The target is a WXG100 family type VII secretion target from a Lachnospiraceae bacterium.

Target sequence: MTNWSIQLKAAGFNNWMEFMEQSITAVKDQLVILESGEKQLSDIWESGAMEQWERGFFHELGQVKDSVAGMWEVLTATREAAEKLARMEKDMTLKARTL

Starting minibinder: MSLLDIAIEELKAAAKKLRERVKDRGYSPEDTKELDDQLDEIIEKVERAAKHSDDPATKRQVILLAAAVLFFIKLFAA

Folding the sequences together gives this model.
Amino acid sequence: MTNWSIQLKAAGFNNWMEFMEQSITAVKDQLVILESGEKQLSDIWESGAMEQWERGFFHELGQVKDSVAGMWEVLTATREAAEKLARMEKDMTLKARTL
Amino acid sequence: MSLLDIAIEELKAAAKKLRERVKDRGYSPEDTKELDDQLDEIIEKVERAAKHSDDPATKRQVILLAAAVLFFIKLFAA
């Protein structure tokens, strides 16, 4: 009959999406802080052991960065699909009312 | 099987139900095709994110993301 229940459910979905976006952004910010801390340690501690540790660190950091980017891509695609669906429902409602 | 495999299977099942509902509601063929492509892209991106992760914390994040996508699909498919 009406799209109001769909619009209320979409509002709850938007809140959930914003929460997920904030969570992913928080992880990204922590990665920047961690990378900065590693750089400060590297400036103070020069050794072969530190150099080897750094290679492992940057490898793991890179994998986490790639995962965050992938999660962001999924969220963006999901938001775009939700917006497309909402527009499709709005168009159908307007069409029904003009008949 | 793993929680991630289960979530991906549920994601695909929810997407199939959404496609059936979209067909039944009489949306334009162009809008339907665009949505089908977007759903395929979402599933592909979830699978790729899960495939690139061996870290337990990262796997948990991908599971939470799949749950978000499932929530979206169930919101419109029900």

All structures and binding outcomes here are predictions, with no experimental measurements behind them.

## Step 1: Leu35

What does L35Q, in the binder's second helix, do to the starting baseline?

Result: It is predicted to diminish binding sharply. Leu35 rests against target Met88, and the variant has no reliable placement. A polar amide probably suits this greasy contact poorly. Leu35 stays.

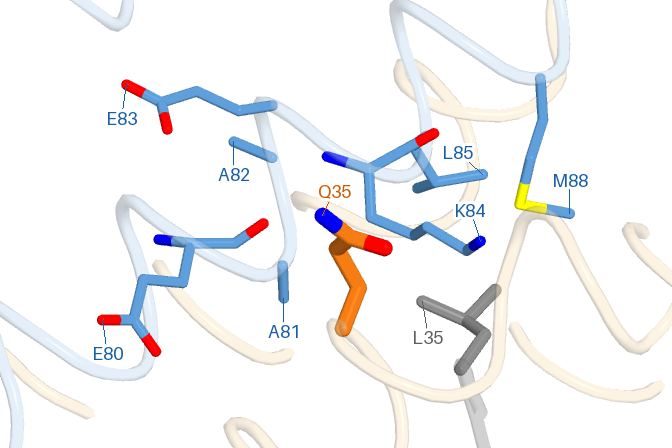
L35Q overlaid on the earlier pose near target Lys84, Leu85 and Met88, with the old side chain gray, the new one orange and target residues blue. Dashes in these pictures mark polar contacts in a single prediction; the text counts only contacts that most of the models share.

## Step 2: Asp31, Gln61 and Leu75

How does D31L in helix 2 fare alongside Q61K and L75T in helix 3?

Result: The variant is predicted to bind more weakly. In the baseline, Asp31 forms a salt bridge with target Lys84, Gln61 meets target Met71, and Leu75 touches target Lys9 and Phe13. The new pose is uncertain. Losing the bridge or some nonpolar surface could matter, but no substitution can be singled out. None is kept.

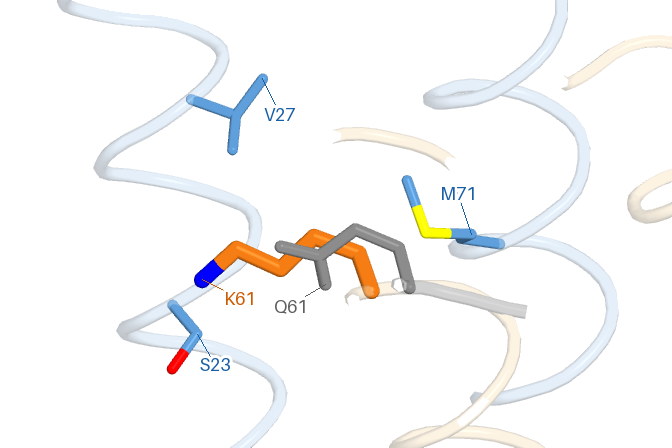
Q61K beside target Ser23, Val27 and Met71.

## Step 3: Leu65, Leu75 and Phe76

What follows from L65I, L75V and F76Y in helix 3?

Result: Predicted binding is essentially unchanged. Ile65 retains target Met71, Val74 and Leu75, and Tyr76 retains target Ile6 and Leu85. The shorter Val75 still reaches target Lys9 but loses Phe13. Similar side chains apparently preserve enough packing. The baseline stands.

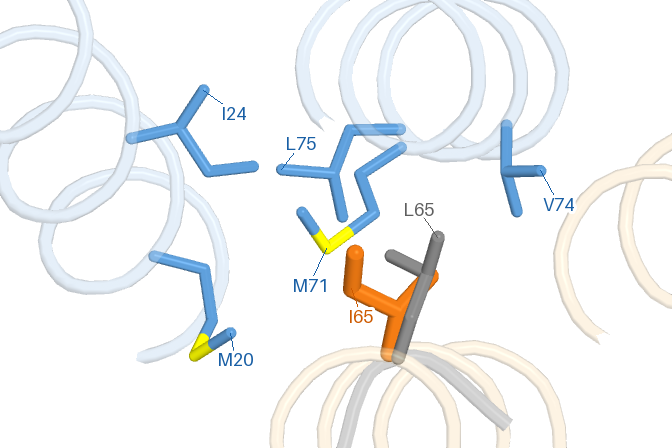
L65I among target Met71, Val74 and Leu75.

## Step 4: Tyr27

What does Y27L do in the loop after helix 1?

Result: It is predicted to destabilize the complex. Tyr27 lies against target Met88, Glu89 and Met92 and hydrogen-bonds to that glutamate. Leucine has neither the broad ring nor the hydroxyl, a plausible cause, although its own contacts are uncertain. Tyr27 stays.

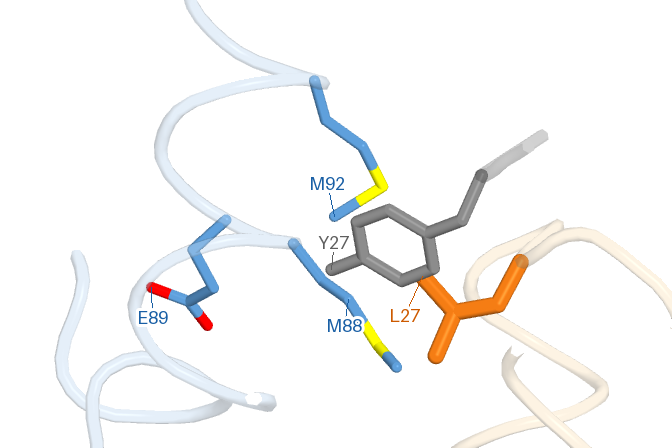
Y27L near target Met88, Glu89 and Met92.

## Step 5: Ile42

How does helix 2 respond to I42N?

Result: The variant is predicted to bind far more weakly, with no dependable pose. Ile42 covers target Ala77 and Thr78. Burying an amide against these small residues probably costs hydrogen bonds to water without replacing them. Ile42 stays.

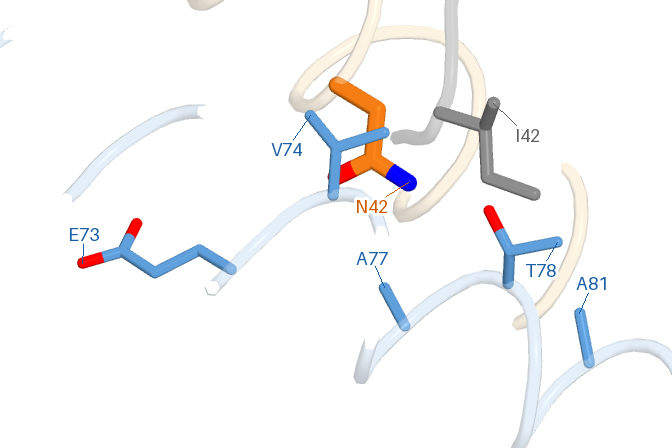
I42N facing target Val74, Ala77, Thr78 and Ala81.

## Step 6: Gln38, Arg48, Phe71 and Leu75

What happens with Q38R and R48Y in helix 2, plus F71S and L75Q in helix 3?

Result: Together they are predicted to diminish binding. Gln38 touches target Ala81, Arg48 pairs with target Glu73, and Phe71 and Leu75 both meet target Phe13. The variant cannot be placed reliably. Removing a salt bridge and nonpolar cover may both contribute. The baseline is unchanged.

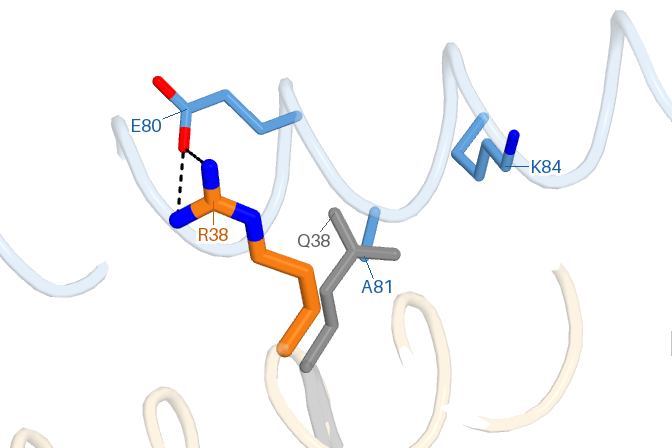
Q38R beside target Glu80, Ala81 and Lys84.

## Step 7: Ala49 and Asp54

What comes of A49L in helix 2 and D54T in the following loop?

Result: The pair is predicted to boost binding. Ala49 has no lasting contact, whereas Leu49 reaches target Ser67, Gly70 and Met71, plausibly filling the space that glycine leaves. Binder Ser53 gains a hydrogen bond to target Ser67, though some packing elsewhere is lost. Position 54 makes no steady contact either way, but its effect is not separated out. Both substitutions enter the baseline.

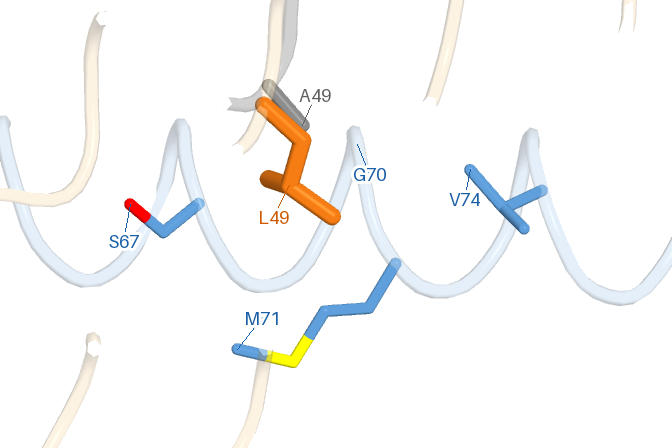
A49L against target Ser67, Gly70 and Met71.

## Step 8: Asp31

What does D31T do near the start of helix 2?

Result: It is predicted to destabilize the complex greatly, leaving no trustworthy pose. Asp31 contacts target Met88 and pairs with target Lys84. Threonine, neutral and branched near the backbone, may be unable to present a polar group to that lysine. Asp31 stays.

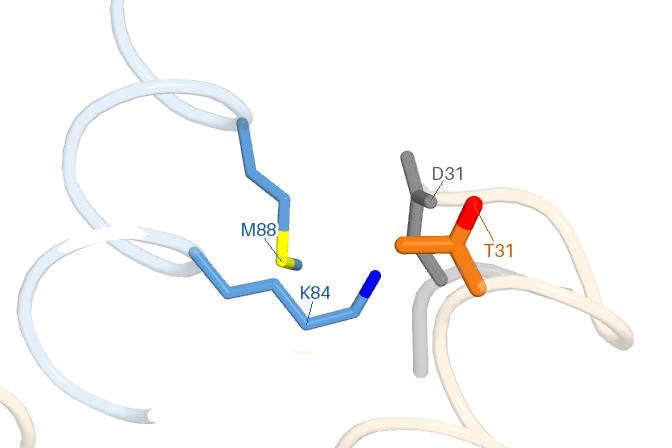
D31T near target Lys84 and Met88.

## Step 9: Asp31, Lys45 and Gln61

How do D31N and K45L in helix 2 combine with Q61L in helix 3?

Result: Predicted binding holds steady. Asn31 replaces the salt bridge to target Lys84 with a hydrogen bond, suggesting that a well-placed polar group can stand in for charge. Leu45 gives up the bridge to target Glu73 but touches it and neighboring Val74. Leu61 keeps target Val27 and Met71 while losing a hydrogen bond to target Ser23. None is carried forward.

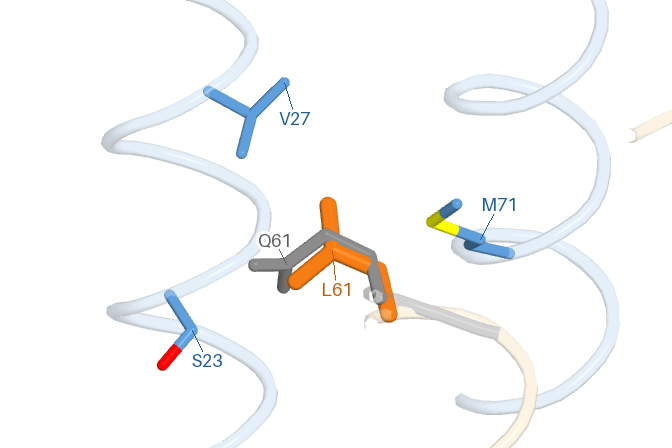
Q61L with target Ser23, Val27 and Met71.

## Step 10: Gln61

What does Q61L do alone?

Result: The complex is predicted to be about as stable as the baseline. Leu61 keeps target Met71 but loses Val27 and the bond to Ser23, while binder His52 gains contact with target Asp66 and Ser67. That hydrogen bond appears dispensable. The baseline stands.

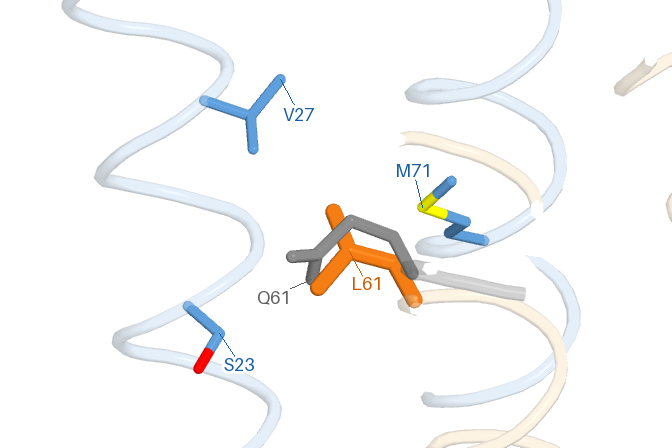
Q61L beside target Ser23, Val27 and Met71.

## Step 11: Gln38

How does Q38M in helix 2 fare?

Result: This variant is predicted to bind more tightly. Met38 keeps glutamine's contacts with target Ala81 and Lys84 and adds target Glu80. Its flexible, nonpolar chain probably suits the alanine and the carbon stems of the charged residues. Met38 joins the baseline.

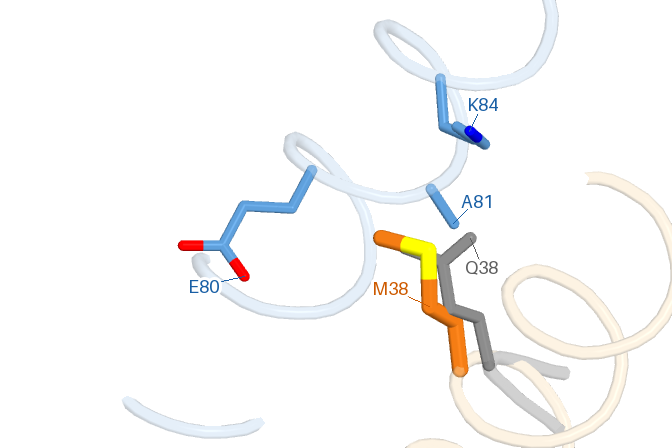
Q38M among target Glu80, Ala81 and Lys84.

## Step 12: Leu64, Ala68, Phe72 and Ala78

What follows from L64E, A68L and F72M in helix 3, with A78Q at the binder's end?

Result: The set is predicted to stabilize the complex. Ala68 touches only target Met20, while Leu68 also reaches Phe13, Trp16 and Met17. Met72 keeps target Phe13 and adds Thr78 and Ala82. Glu64 retains target Met20, and Gln78 grazes target Lys9. Fuller coverage of the hydrophobic patch may outweigh contacts lost by binder Ile42 and Thr58, though credit belongs to the group. All four are kept.

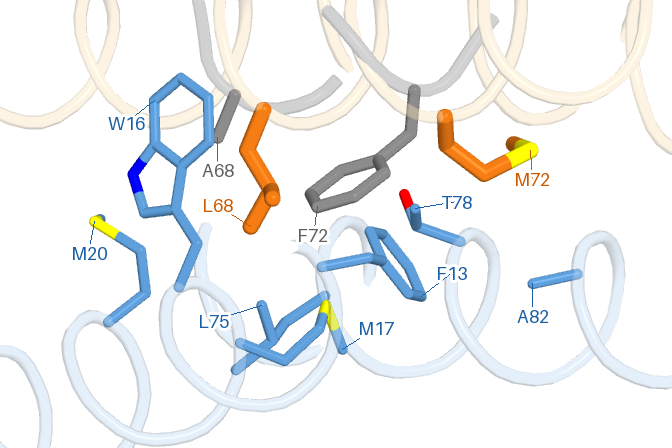
F72M and A68L near target Phe13, Trp16, Met17, Met20, Thr78 and Ala82.

## Step 13: Met38, Lys45 and Val69

What do M38K and K45L in helix 2 do with V69H in helix 3?

Result: They are predicted to diminish binding severely, and the pose becomes uncertain. In the baseline, Met38 lies against target Lys84, Lys45 pairs with target Glu73, and Val69 touches target Thr78. Since K45L is tolerated within step 9, likelier causes are like charges meeting at position 38 or a bulky, polar histidine at 69. All are dropped.

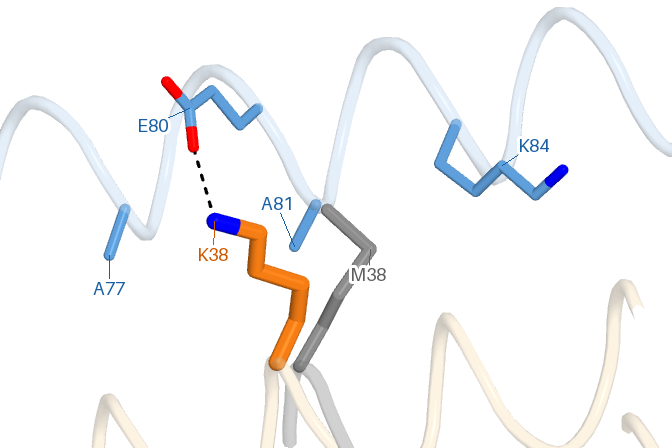
M38K near target Glu80, Ala81 and Lys84.

## Step 14: Glu34, Val46 and Met72

How do E34D and V46L in helix 2 fare with M72L in helix 3?

Result: Little changes in predicted binding. Asp34 preserves the salt bridge to target Lys84, and Leu46 still meets target Val74. Leu72 keeps target Phe13 and Ala82, trading Thr78 for Ala81 and Leu85. Conserved chemistry probably explains the tolerance. The baseline remains.

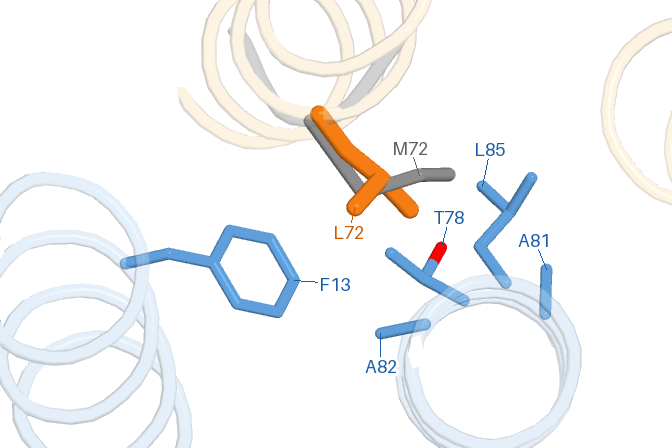
M72L among target Phe13, Thr78, Ala81, Ala82 and Leu85.

## Step 15: Leu65 and Phe76

What happens with L65G and F76V in helix 3?

Result: The binder is predicted to bind more weakly, and its pose shifts. Leu65 contacts target Met20, Met71, Val74 and Leu75, whereas Gly65 only brushes target Trp16. Position 76 leaves target Ala82, Leu85 and Ala86 for Ile6. Both smaller residues probably leave gaps, and glycine may loosen the helix. Neither is kept.

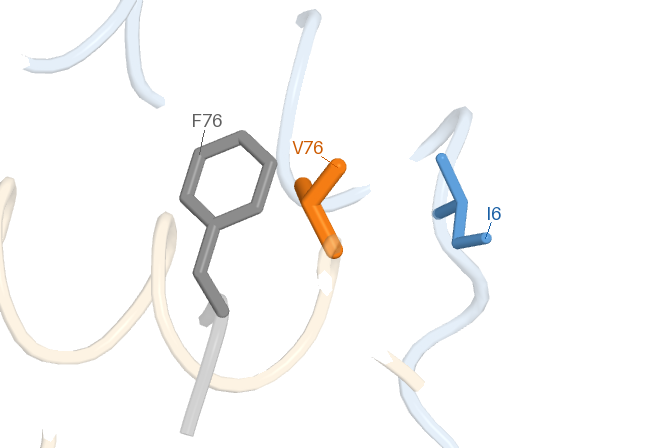
F76V near target Ile6, with the old binder overlaid on the new pose.

## Step 16: Thr58, Gln61 and Ala67

What comes of T58I, Q61L and A67Q in helix 3?

Result: The combination is predicted to boost binding. Ile58 keeps target Met71 and adds Val64, and binder Val62 also gains target Met71. Leu61 and Gln67 retain target Met71 and Trp16, respectively. Q61L alone is neutral in step 10, so extra nonpolar packing around Ile58 is a plausible but unisolated cause. All three are kept.

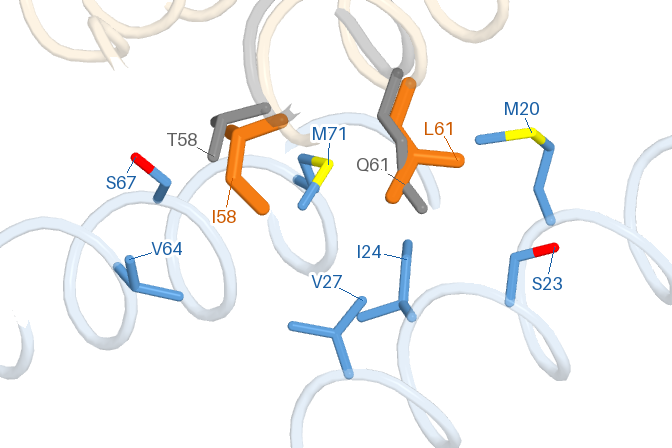
Q61L and T58I near target Val27, Val64, Ser67 and Met71.

## The final design

The best design comes from step 16 and is predicted to bind far more tightly than the start. It carries Q38M, A49L, D54T, T58I, Q61L, L64E, A67Q, A68L, F72M and A78Q.

Final sequence: MSLLDIAIEELKAAAKKLRERVKDRGYSPEDTKELDDMLDEIIEKVERLAKHSTDPAIKRLVIELAQLVLFMIKLFAQ

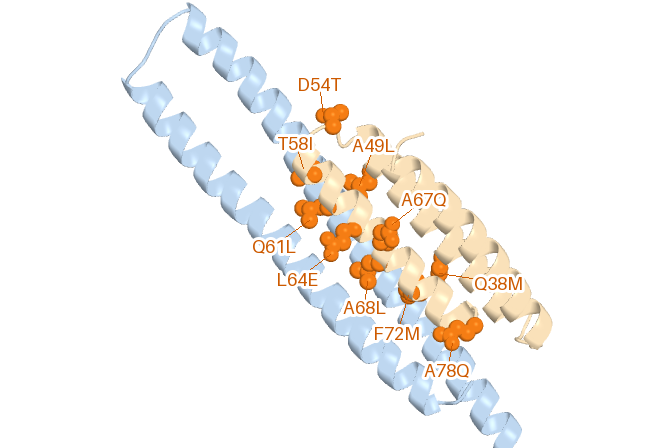
The final complex, with the target pale blue, the binder pale orange and side chains that differ from the start as orange spheres.

## What this target wants

The predictions favor a broad nonpolar face across two binder helices. On helix 2, Leu35, Met38, Ile42, Val46 and Leu49 follow the target surface from Leu85 to Ser67. On helix 3, Ile58 and Leu65 gather around target Met71, Leu68 and Met72 cover the patch around target Phe13, and Phe76 meets target Ala82 and Leu85. Similar side chains appear acceptable at binder positions 46, 65, 72 and 76.

At the edge, the predictions favor Tyr27 bonding to target Glu89, and aspartate or perhaps asparagine at binder position 31 facing target Lys84, alongside either acidic residue at 34. They disfavor amides at binder positions 35 and 42, threonine at 31 and leucine at 27. Combined substitutions also caution against shrinking 65 and 76 together, or pairing lysine at 38 with histidine at 69.